# Antibody Fv variants against a Nocardia SPOR domain-containing protein

The target was a SPOR domain-containing protein from Nocardia.

Target sequence: MIKGVLIAESLVAGAKIEAIPLTLTGVYRVAVTDAADYQPPVWTIMYFDADDANADTLAERFADQLDAPGWYVDMHNDTTVYVVFPGKVFRYAIGDPAGRAEAVAYATGVAGVPDTQLWGEGNTPDPALT

Starting Fv, numbered sequentially along each chain: VH: QVQLQESGPGLVKPSETLSLTCTVSGFSISGNWWHWVRQAPGKGLEWLGVIDTSGVLEYNTPFTSRLTISVDTSKNQFSLKLSSVTAADTAVYYCARLVQGYFDHWGQGTLVTVSS VL: EIVLTQSPDFQSVTPKEKVTITCRASQSVHRQVHWYQQKPDQSPKLLIKHAAYLESGIPSRFSGSGSGTDFTLTINSLEAEDAATYYCQQNHGYRSTFGQGTKLEIK

Predicted complex (target, then binder):
Amino acid sequence: MIKGVLIAESLVAGAKIEAIPLTLTGVYRVAVTDAADYQPPVWTIMYFDADDANADTLAERFADQLDAPGWYVDMHNDTTVYVVFPGKVFRYAIGDPAGRAEAVAYATGVAGVPDTQLWGEGNTPDPALT
Amino acid sequence: QVQLQESGPGLVKPSETLSLTCTVSGFSISGNWWHWVRQAPGKGLEWLGVIDTSGVLEYNTPFTSRLTISVDTSKNQFSLKLSSVTAADTAVYYCARLVQGYFDHWGQGTLVTVSS
Amino acid sequence: EIVLTQSPDFQSVTPKEKVTITCRASQSVHRQVHWYQQKPDQSPKLLIKHAAYLESGIPSRFSGSGSGTDFTLTINSLEAEDAATYYCQQNHGYRSTFGQGTKLEIK
């Protein structure tokens, strides 16, 4: 079971993710206090489940549809973390500090993700929502 | 004060190896993206390659057979070696840090002349 | 490889005029184009990041716009100190490319 987080505002206009079943498990409309100048101040954060069999296809679909700068999709199953940027997918084992460090360096150095917006291990809900 | 400083010989003979070092002060070399960029006299900026301490290394395609970029975390330095140089390699060489897709810090540049 | 093509290559301009420099990418780079000013014998200086966002300390007469493949740097009221060469730059994955440069001179 893939569990992931998609911010609706992260997708380009005209984005299409079709024929891949996603089960929404939560939707939160959040005023974001740490939005960068190039990010909107209000986000629609969608939590989803997906079939493991679709993990690679889903990651490539997100990589094709993500806007830039400042966005990513993170998702995981029991063994693997996927972090998806525009045109780039990182895969690493859960609990792998080297794999996470590489993806974080890309997020902040290349993709324009503010360092206050990085994903947690295991794709847990953003603490700011609680 | 945050600073990048290129160092190395300013004159290199044809067919030899150009060798430069960038010394980073004011912040850690770990967790950052380090680039080399050059500029031939009267010409534009040409990207050469990138390294980080996690093992990412990419070279601009024309240089893949001649270029070596390395990092020394204990000295807070990264380096460039360009083998088999010709007069076409005469340029000002810059080291730079990439953050959020742009270069926020540049060295002052060092001219390397390839001449016999 | 993503190629950035600037226009014009060279422009001689009168103080207080509006100057427009364009940068075209060979494929979409979203808003990830950055602009630099370079004066003779100096390192490049960042002006505009992510197409439209002015770097701290840069005069408000500089502005940028664009998304996808077409980008513009504008100097709304040119000053003599703005005589320089201007470059656009992008970074995709681990690789950066620069436009060929636009040289501005004062009449």

All structures and binding outcomes were computed predictions rather than measurements.

## Variant 1: heavy-chain V99K

Heavy-chain Val99, in CDR-H3, only grazed target Thr108 and Gly109. Predicted binding strength for the V99K variant was far lower than for the parent, the starting Fv. The variant could not be placed reliably on the target, and valine's sparse contacts did not explain so large a loss.

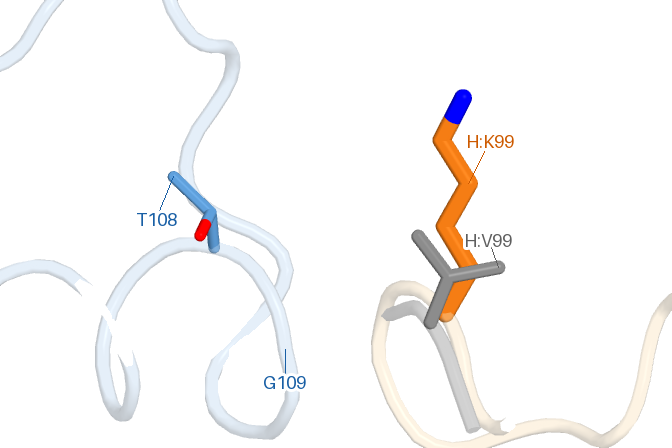
Heavy-chain V99K is shown near target Thr108 and Gly109, with the old side chain gray, the new one orange and target residues blue. Here and below, any dashes link polar atoms that lie close in one sampled model; the text follows the consensus of the predictions, so the two can differ.

## Variant 2: heavy-chain G101T with light-chain Y53T and G93L

Heavy-chain Gly101 formed a backbone hydrogen bond with target Gly109. Light-chain Tyr53, in CDR-L2, lay against target Asp37 and Tyr38 and hydrogen-bonded to the Asp37 backbone, while light-chain Gly93, in CDR-L3, brushed target Tyr106 and Val110.

The sequence containing these mutations was predicted to bind far more loosely than the parent. No dependable complex emerged. Lost aromatic packing or crowding at either former glycine could have been responsible.

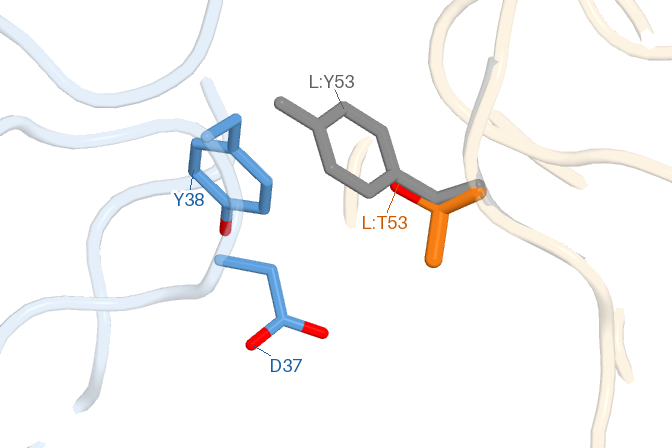
Light-chain Y53T is overlaid on the parent's pose beside target Asp37 and Tyr38.

## Variant 3: light-chain R31N

Light-chain Arg31, in CDR-L1, held a target loop through a salt bridge to Asp67, a hydrogen bond to the Ala68 backbone and packing against Pro69. Applied to the parent, R31N strongly disfavored predicted binding. The bound geometry was uncertain, but the shorter, neutral asparagine probably lacked the reach and charge to hold this loop.

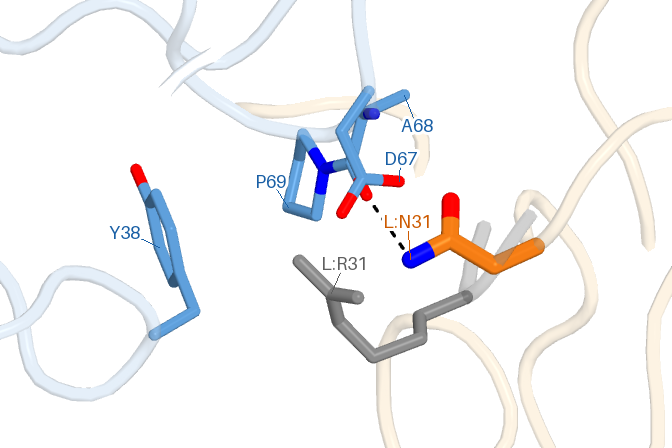
Light-chain R31N is shown with target Tyr38, Asp67, Ala68 and Pro69.

## Variant 4: heavy-chain Q100S with light-chain R31Y and G93W

Heavy-chain Gln100 made backbone hydrogen bonds with target Thr108 and Gly109 and rested against Gly112. Light-chain Arg31 paired with target Asp67, and light-chain Gly93 skimmed target Tyr106 and Val110.

Against the parent, this combination was computed to be far worse. It had no well-defined binding mode. Losing the salt bridge was a plausible cause, as with R31N, but the mutations' effects could not be separated.

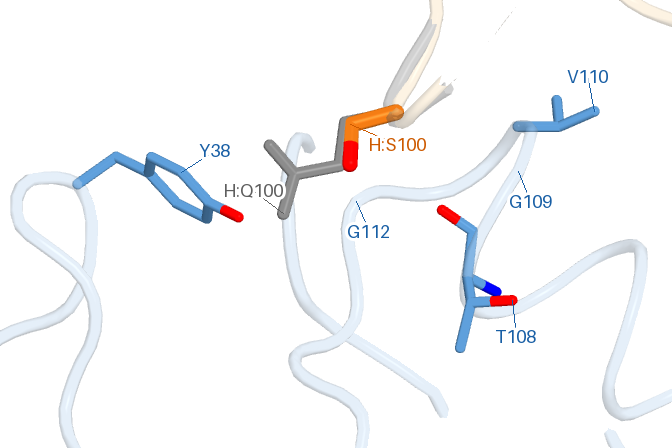
Heavy-chain Q100S is overlaid on the parent's pose near target Thr108, Gly109 and Gly112.

## Variant 5: light-chain G93T

Light-chain Gly93, in marginal contact with target Tyr106 and Val110, was mutated alone. After G93T, the binder showed a large loss in predicted affinity relative to the parent. Its placement was unreliable. The branched threonine may have lacked room, or disturbed a loop conformation that glycine's flexibility allowed.

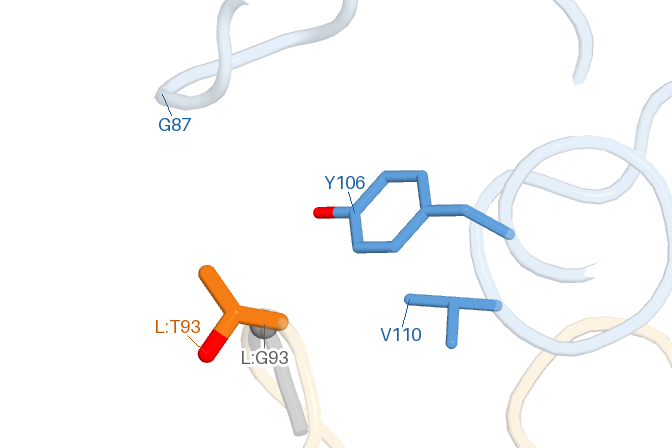
Light-chain G93T is shown with target Gly87, Tyr106 and Val110.

## Variant 6: heavy-chain Q100G

Heavy-chain Gln100 contacted target Gly112 and hydrogen-bonded through its backbone to the helical target residues Thr108 and Gly109. With Q100G in place, the binder was predicted to outperform the parent by a wide margin, and it became the new parent.

Glycine kept the backbone bonds and lost the Gly112 contact. The glutamine side chain had apparently been a hindrance, and removing it may have let CDR-H3 settle more easily against the end of the helix.

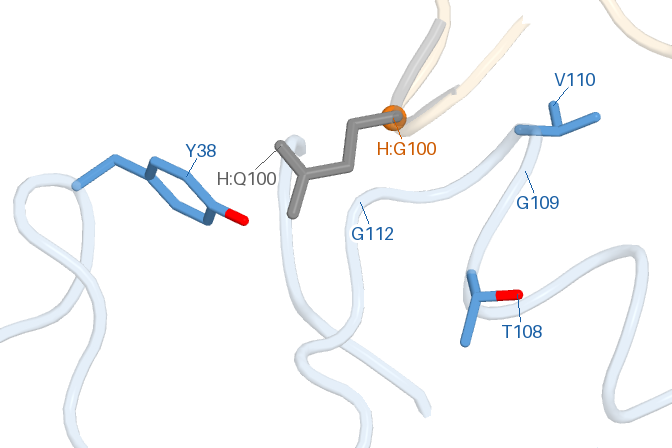
Heavy-chain Q100G is shown with target Thr108, Gly109 and Gly112.

## Variant 7: heavy-chain V99S

Heavy-chain Val99 still made only glancing contact with target Thr108 and Gly109. Modeled binding strength for the V99S variant was far lower than for the parent. No trustworthy complex was obtained, and the contacts did not account for the drop, although an indirect effect on CDR-H3 shape was possible.

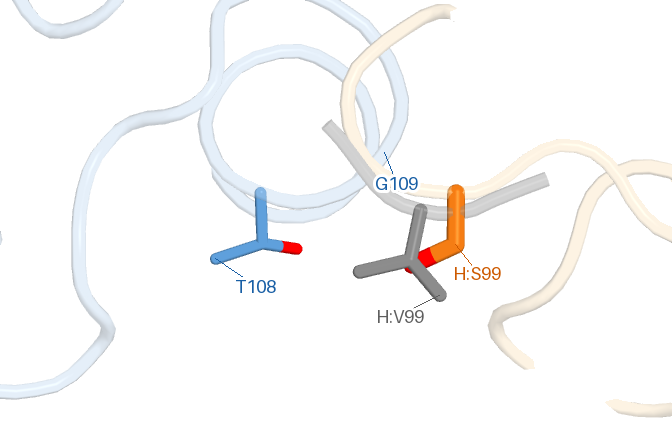
Heavy-chain V99S is shown beside target Thr108 and Gly109.

## Variant 8: light-chain Q32M

Light-chain Gln32, in CDR-L1, sat against target Ala68 and Pro69 and hydrogen-bonded to the backbone of target Val110. The sequence containing Q32M was predicted to bind more tightly than the parent and was carried forward.

Methionine retained the packing without the hydrogen bond. Alanine and proline offer a nonpolar surface, which probably suited a hydrophobic side chain better than an amide that is costly to remove from water.

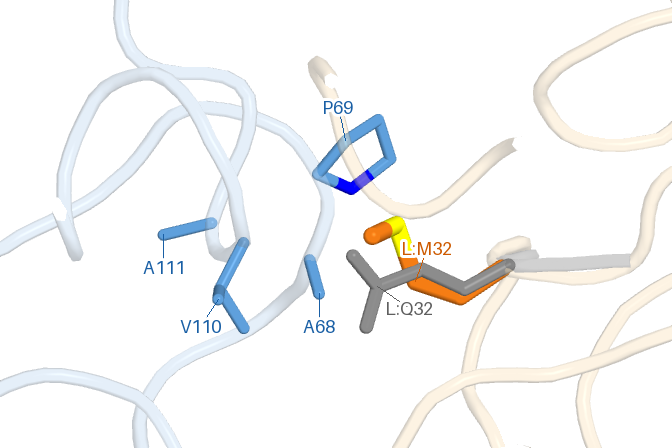
Light-chain Q32M is shown with target Ala68, Pro69 and Val110.

## Variant 9: heavy-chain V99K

Heavy-chain Val99, at the fringe of target Thr108 and Gly109, was changed to lysine in a parent now carrying heavy-chain Gly100 and light-chain Met32. Applied here, V99K was predicted to be binding-neutral and was not retained.

Lysine formed a salt bridge with target Asp115, whose benefit may have been offset by desolvating the charges. The contrast with variant 1 suggested that tolerance at this position depended on the surrounding sequence.

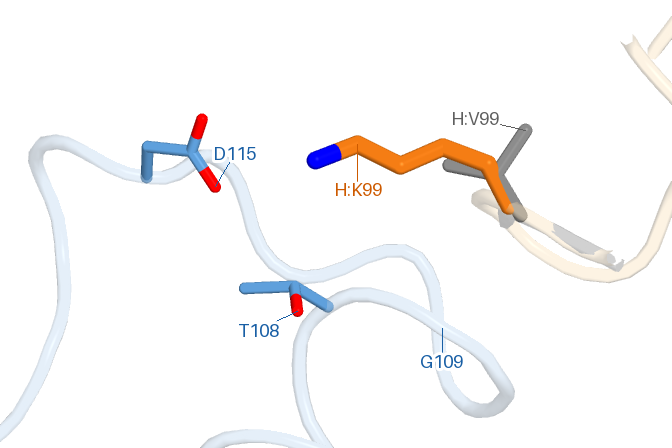
Heavy-chain V99K is shown with target Thr108, Gly109 and Asp115.

## Variant 10: heavy-chain G100E

Heavy-chain Gly100 engaged target Thr108 and Gly109 through backbone hydrogen bonds. Compared with the parent, G100E gave worse computed binding. Glutamate preserved those bonds and restored contact with target Gly112. Because neutral glutamine had also been unfavorable, side-chain length seemed a likelier explanation than charge alone.

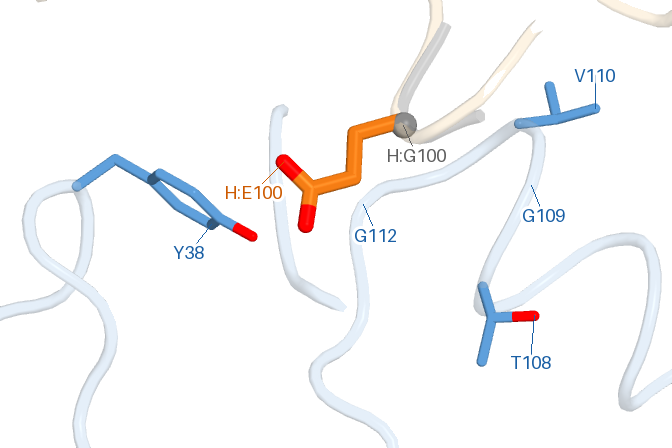
Heavy-chain G100E is shown near target Thr108, Gly109 and Gly112.

## Variant 11: heavy-chain G100S

Serine next replaced heavy-chain Gly100, the backbone partner of target Thr108 and Gly109. After G100S, predicted affinity was about level with that of the parent, which was kept. Serine made the same bonds without pressing on target Gly112, suggesting that the position needed a small residue rather than glycine specifically.

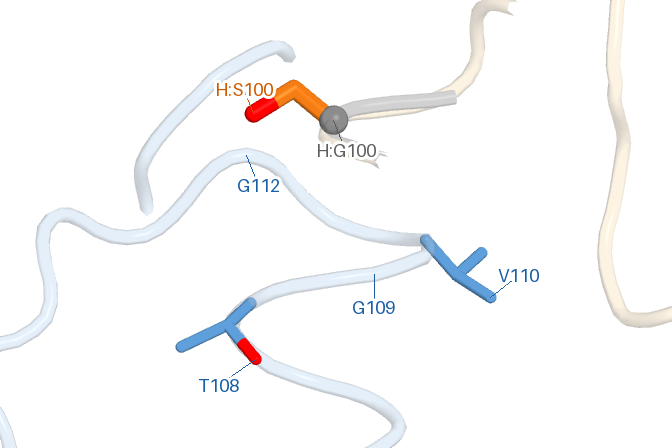
Heavy-chain G100S is shown with target Thr108, Gly109, Val110 and Gly112.

## Variant 12: heavy-chain S54R with light-chain R31Y and G93N

Heavy-chain Ser54, in CDR-H2, lightly touched target Glu102. Light-chain Arg31 supplied the salt bridge to target Asp67, and light-chain Gly93 bordered target Tyr106 and Val110.

With these mutations in place, the binder was predicted to fall far short of the parent. Its contacts could not be assigned reliably. Any attraction between the new arginine and Glu102 was presumably outweighed by changes at two light-chain positions already sensitive to single mutations.

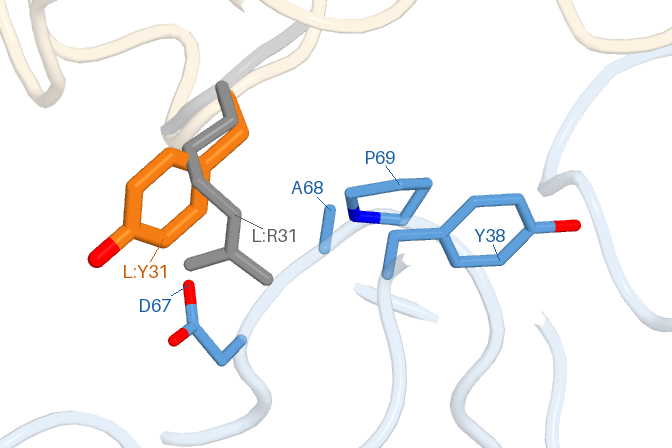
Light-chain R31Y is shown with target Tyr38, Asp67, Ala68 and Pro69.

## Variant 13: heavy-chain L98H and G100N with light-chain G93M

Heavy-chain Leu98 grazed target Gly109 and Val110, near the backbone bonds made by heavy-chain Gly100. Light-chain Gly93 had faint contact with target Tyr106 and Val110.

The sequence containing all three mutations was expected to bind far more loosely than the parent. Its orientation on the target was unresolved. Replacing two glycines with larger residues may have crowded the interface, though the more polar histidine could also have contributed.

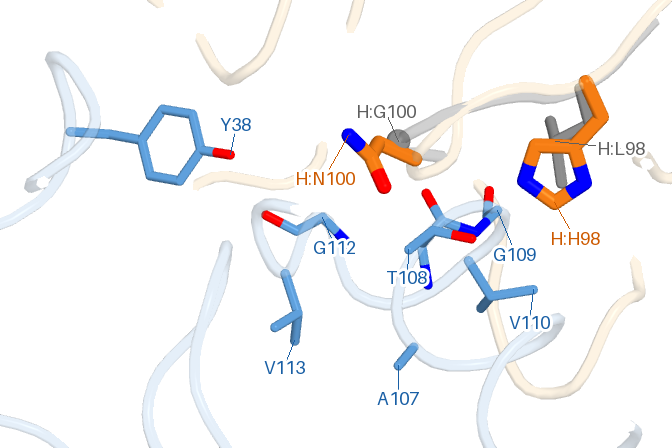
Heavy-chain G100N and L98H are overlaid on the parent's pose near target Thr108, Gly109, Val110 and Gly112.

## Variant 14: heavy-chain V56S with light-chain R31G and Y94E

Heavy-chain Val56, in CDR-H2, just reached target Glu102. Light-chain Arg31 engaged target Asp67, Ala68 and Pro69, while light-chain Tyr94, in CDR-L3, lay against target Lys88 and Tyr106. Applied to the parent, the combination strongly disfavored modeled binding.

Heavy-chain Ser56 remained peripheral. Light-chain Gly31 lost the salt bridge and scarcely met the loop, and light-chain Glu94 traded aromatic packing for a salt bridge with target Lys88. The new ion pair apparently could not make up for the lost interactions.

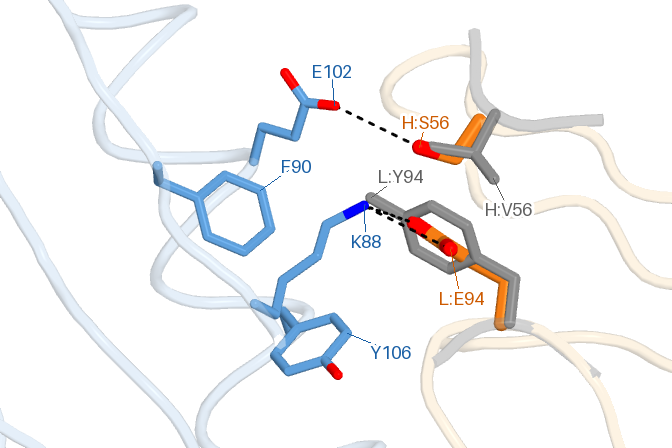
Light-chain Y94E and heavy-chain V56S are shown with target Lys88, Phe90, Glu102 and Tyr106.

## Variant 15: heavy-chain W33Y and V99K with light-chain M32V

Heavy-chain Trp33, in CDR-H1, covered target Ala105, Tyr106 and Gly109 and hydrogen-bonded to the Ala105 backbone. Heavy-chain Val99 brushed target Thr108 and Gly109, and light-chain Met32 rested on target Ala68 and Pro69. With these mutations in place, the binder was predicted to outperform the parent and replaced it.

Heavy-chain Tyr33 extended the packing to target Val110 and hydrogen-bonded to the Tyr106 backbone instead. Heavy-chain Lys99 lay against target Thr108 and hydrogen-bonded to it, while light-chain Val32 kept the nonpolar loop contacts. A closer fit along the helix may have produced the gain, but no single mutation could be credited.

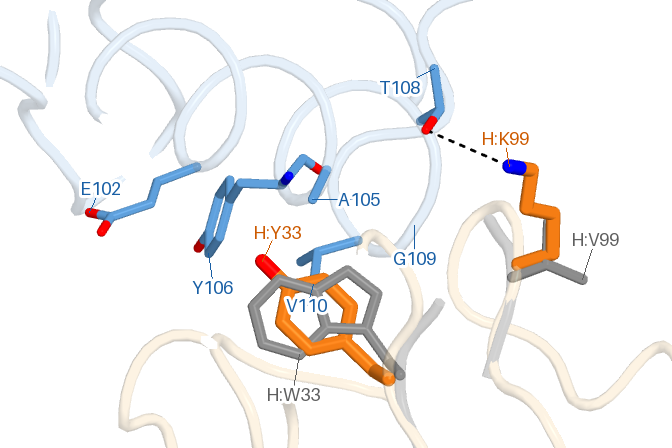
Heavy-chain W33Y and V99K are shown with target Ala105, Tyr106, Thr108, Gly109 and Val110.

## Variant 16: heavy-chain K99D with light-chain H30R and N91Q

Heavy-chain Lys99 hydrogen-bonded to target Thr108. Light-chain His30 hydrogen-bonded to target Asp67 and contacted Ala68, while light-chain Asn91 skimmed target Val110. Against the parent, this variant was computed to be roughly equivalent and was not adopted.

Light-chain Arg30 contacted target Val12, Asp67 and Ala68 and hydrogen-bonded to the Asp64 and Leu66 backbones. Heavy-chain Asp99 lost the Thr108 bond, and light-chain Gln91 stayed marginal. Elsewhere, heavy-chain Leu98 gained packing against target Val110, and light-chain Val32 lost its contact with target Pro69. These gains and losses may have canceled.

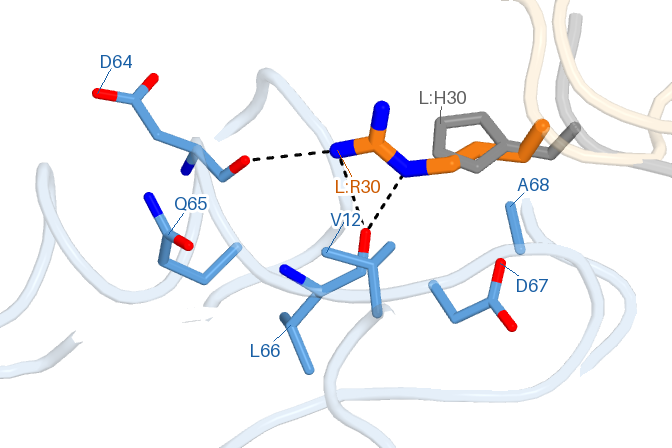
Light-chain H30R is shown with target Val12, Asp64, Leu66, Asp67 and Ala68.

## Final design and target preferences

Variant 15 was the best design overall, with far stronger predicted binding than the starting Fv and a confidently modeled interface. Relative to the start, it carried heavy-chain W33Y, V99K and Q100G and light-chain Q32V.

Final Fv: VH: QVQLQESGPGLVKPSETLSLTCTVSGFSISGNYWHWVRQAPGKGLEWLGVIDTSGVLEYNTPFTSRLTISVDTSKNQFSLKLSSVTAADTAVYYCARLKGGYFDHWGQGTLVTVSS VL: EIVLTQSPDFQSVTPKEKVTITCRASQSVHRVVHWYQQKPDQSPKLLIKHAAYLESGIPSRFSGSGSGTDFTLTINSLEAEDAATYYCQQNHGYRSTFGQGTKLEIK

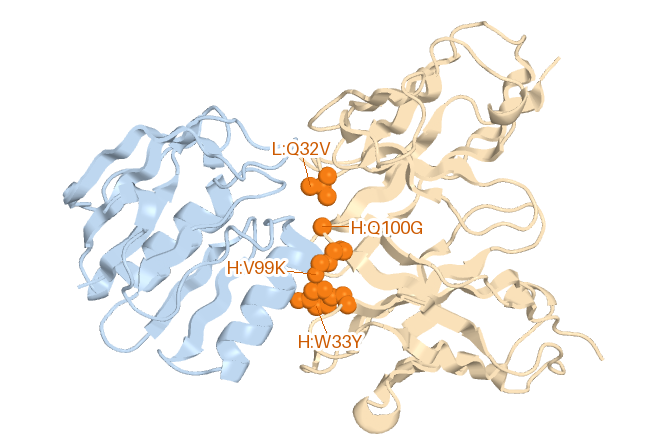
The whole final complex is shown with the target pale blue, the binder pale orange and side chains differing from the start as orange spheres.

The predictions favored a binder that held both the target helix around Ala105 to Val110 and the neighboring loops. On the helix, heavy-chain positions 100 and 101 supplied backbone hydrogen bonds, with glycine or serine preferred at 100, and heavy-chain position 33 supplied aromatic packing. Heavy-chain position 99 depended on context and followed no simple charge rule.

At the target's Asp67 to Pro69 loop, the predictions favored arginine at light-chain position 31 and a hydrophobic residue at 32. Light-chain His50 and Tyr53 covered the region around target Tyr38, and light-chain Tyr94 met target Tyr106, although none of these binder rings was tested alone.

The changes to avoid, as modeled, were long side chains at heavy-chain position 100, serine at heavy-chain position 99, and replacement of light-chain Arg31 or Gly93, even though that glycine hardly touched the target.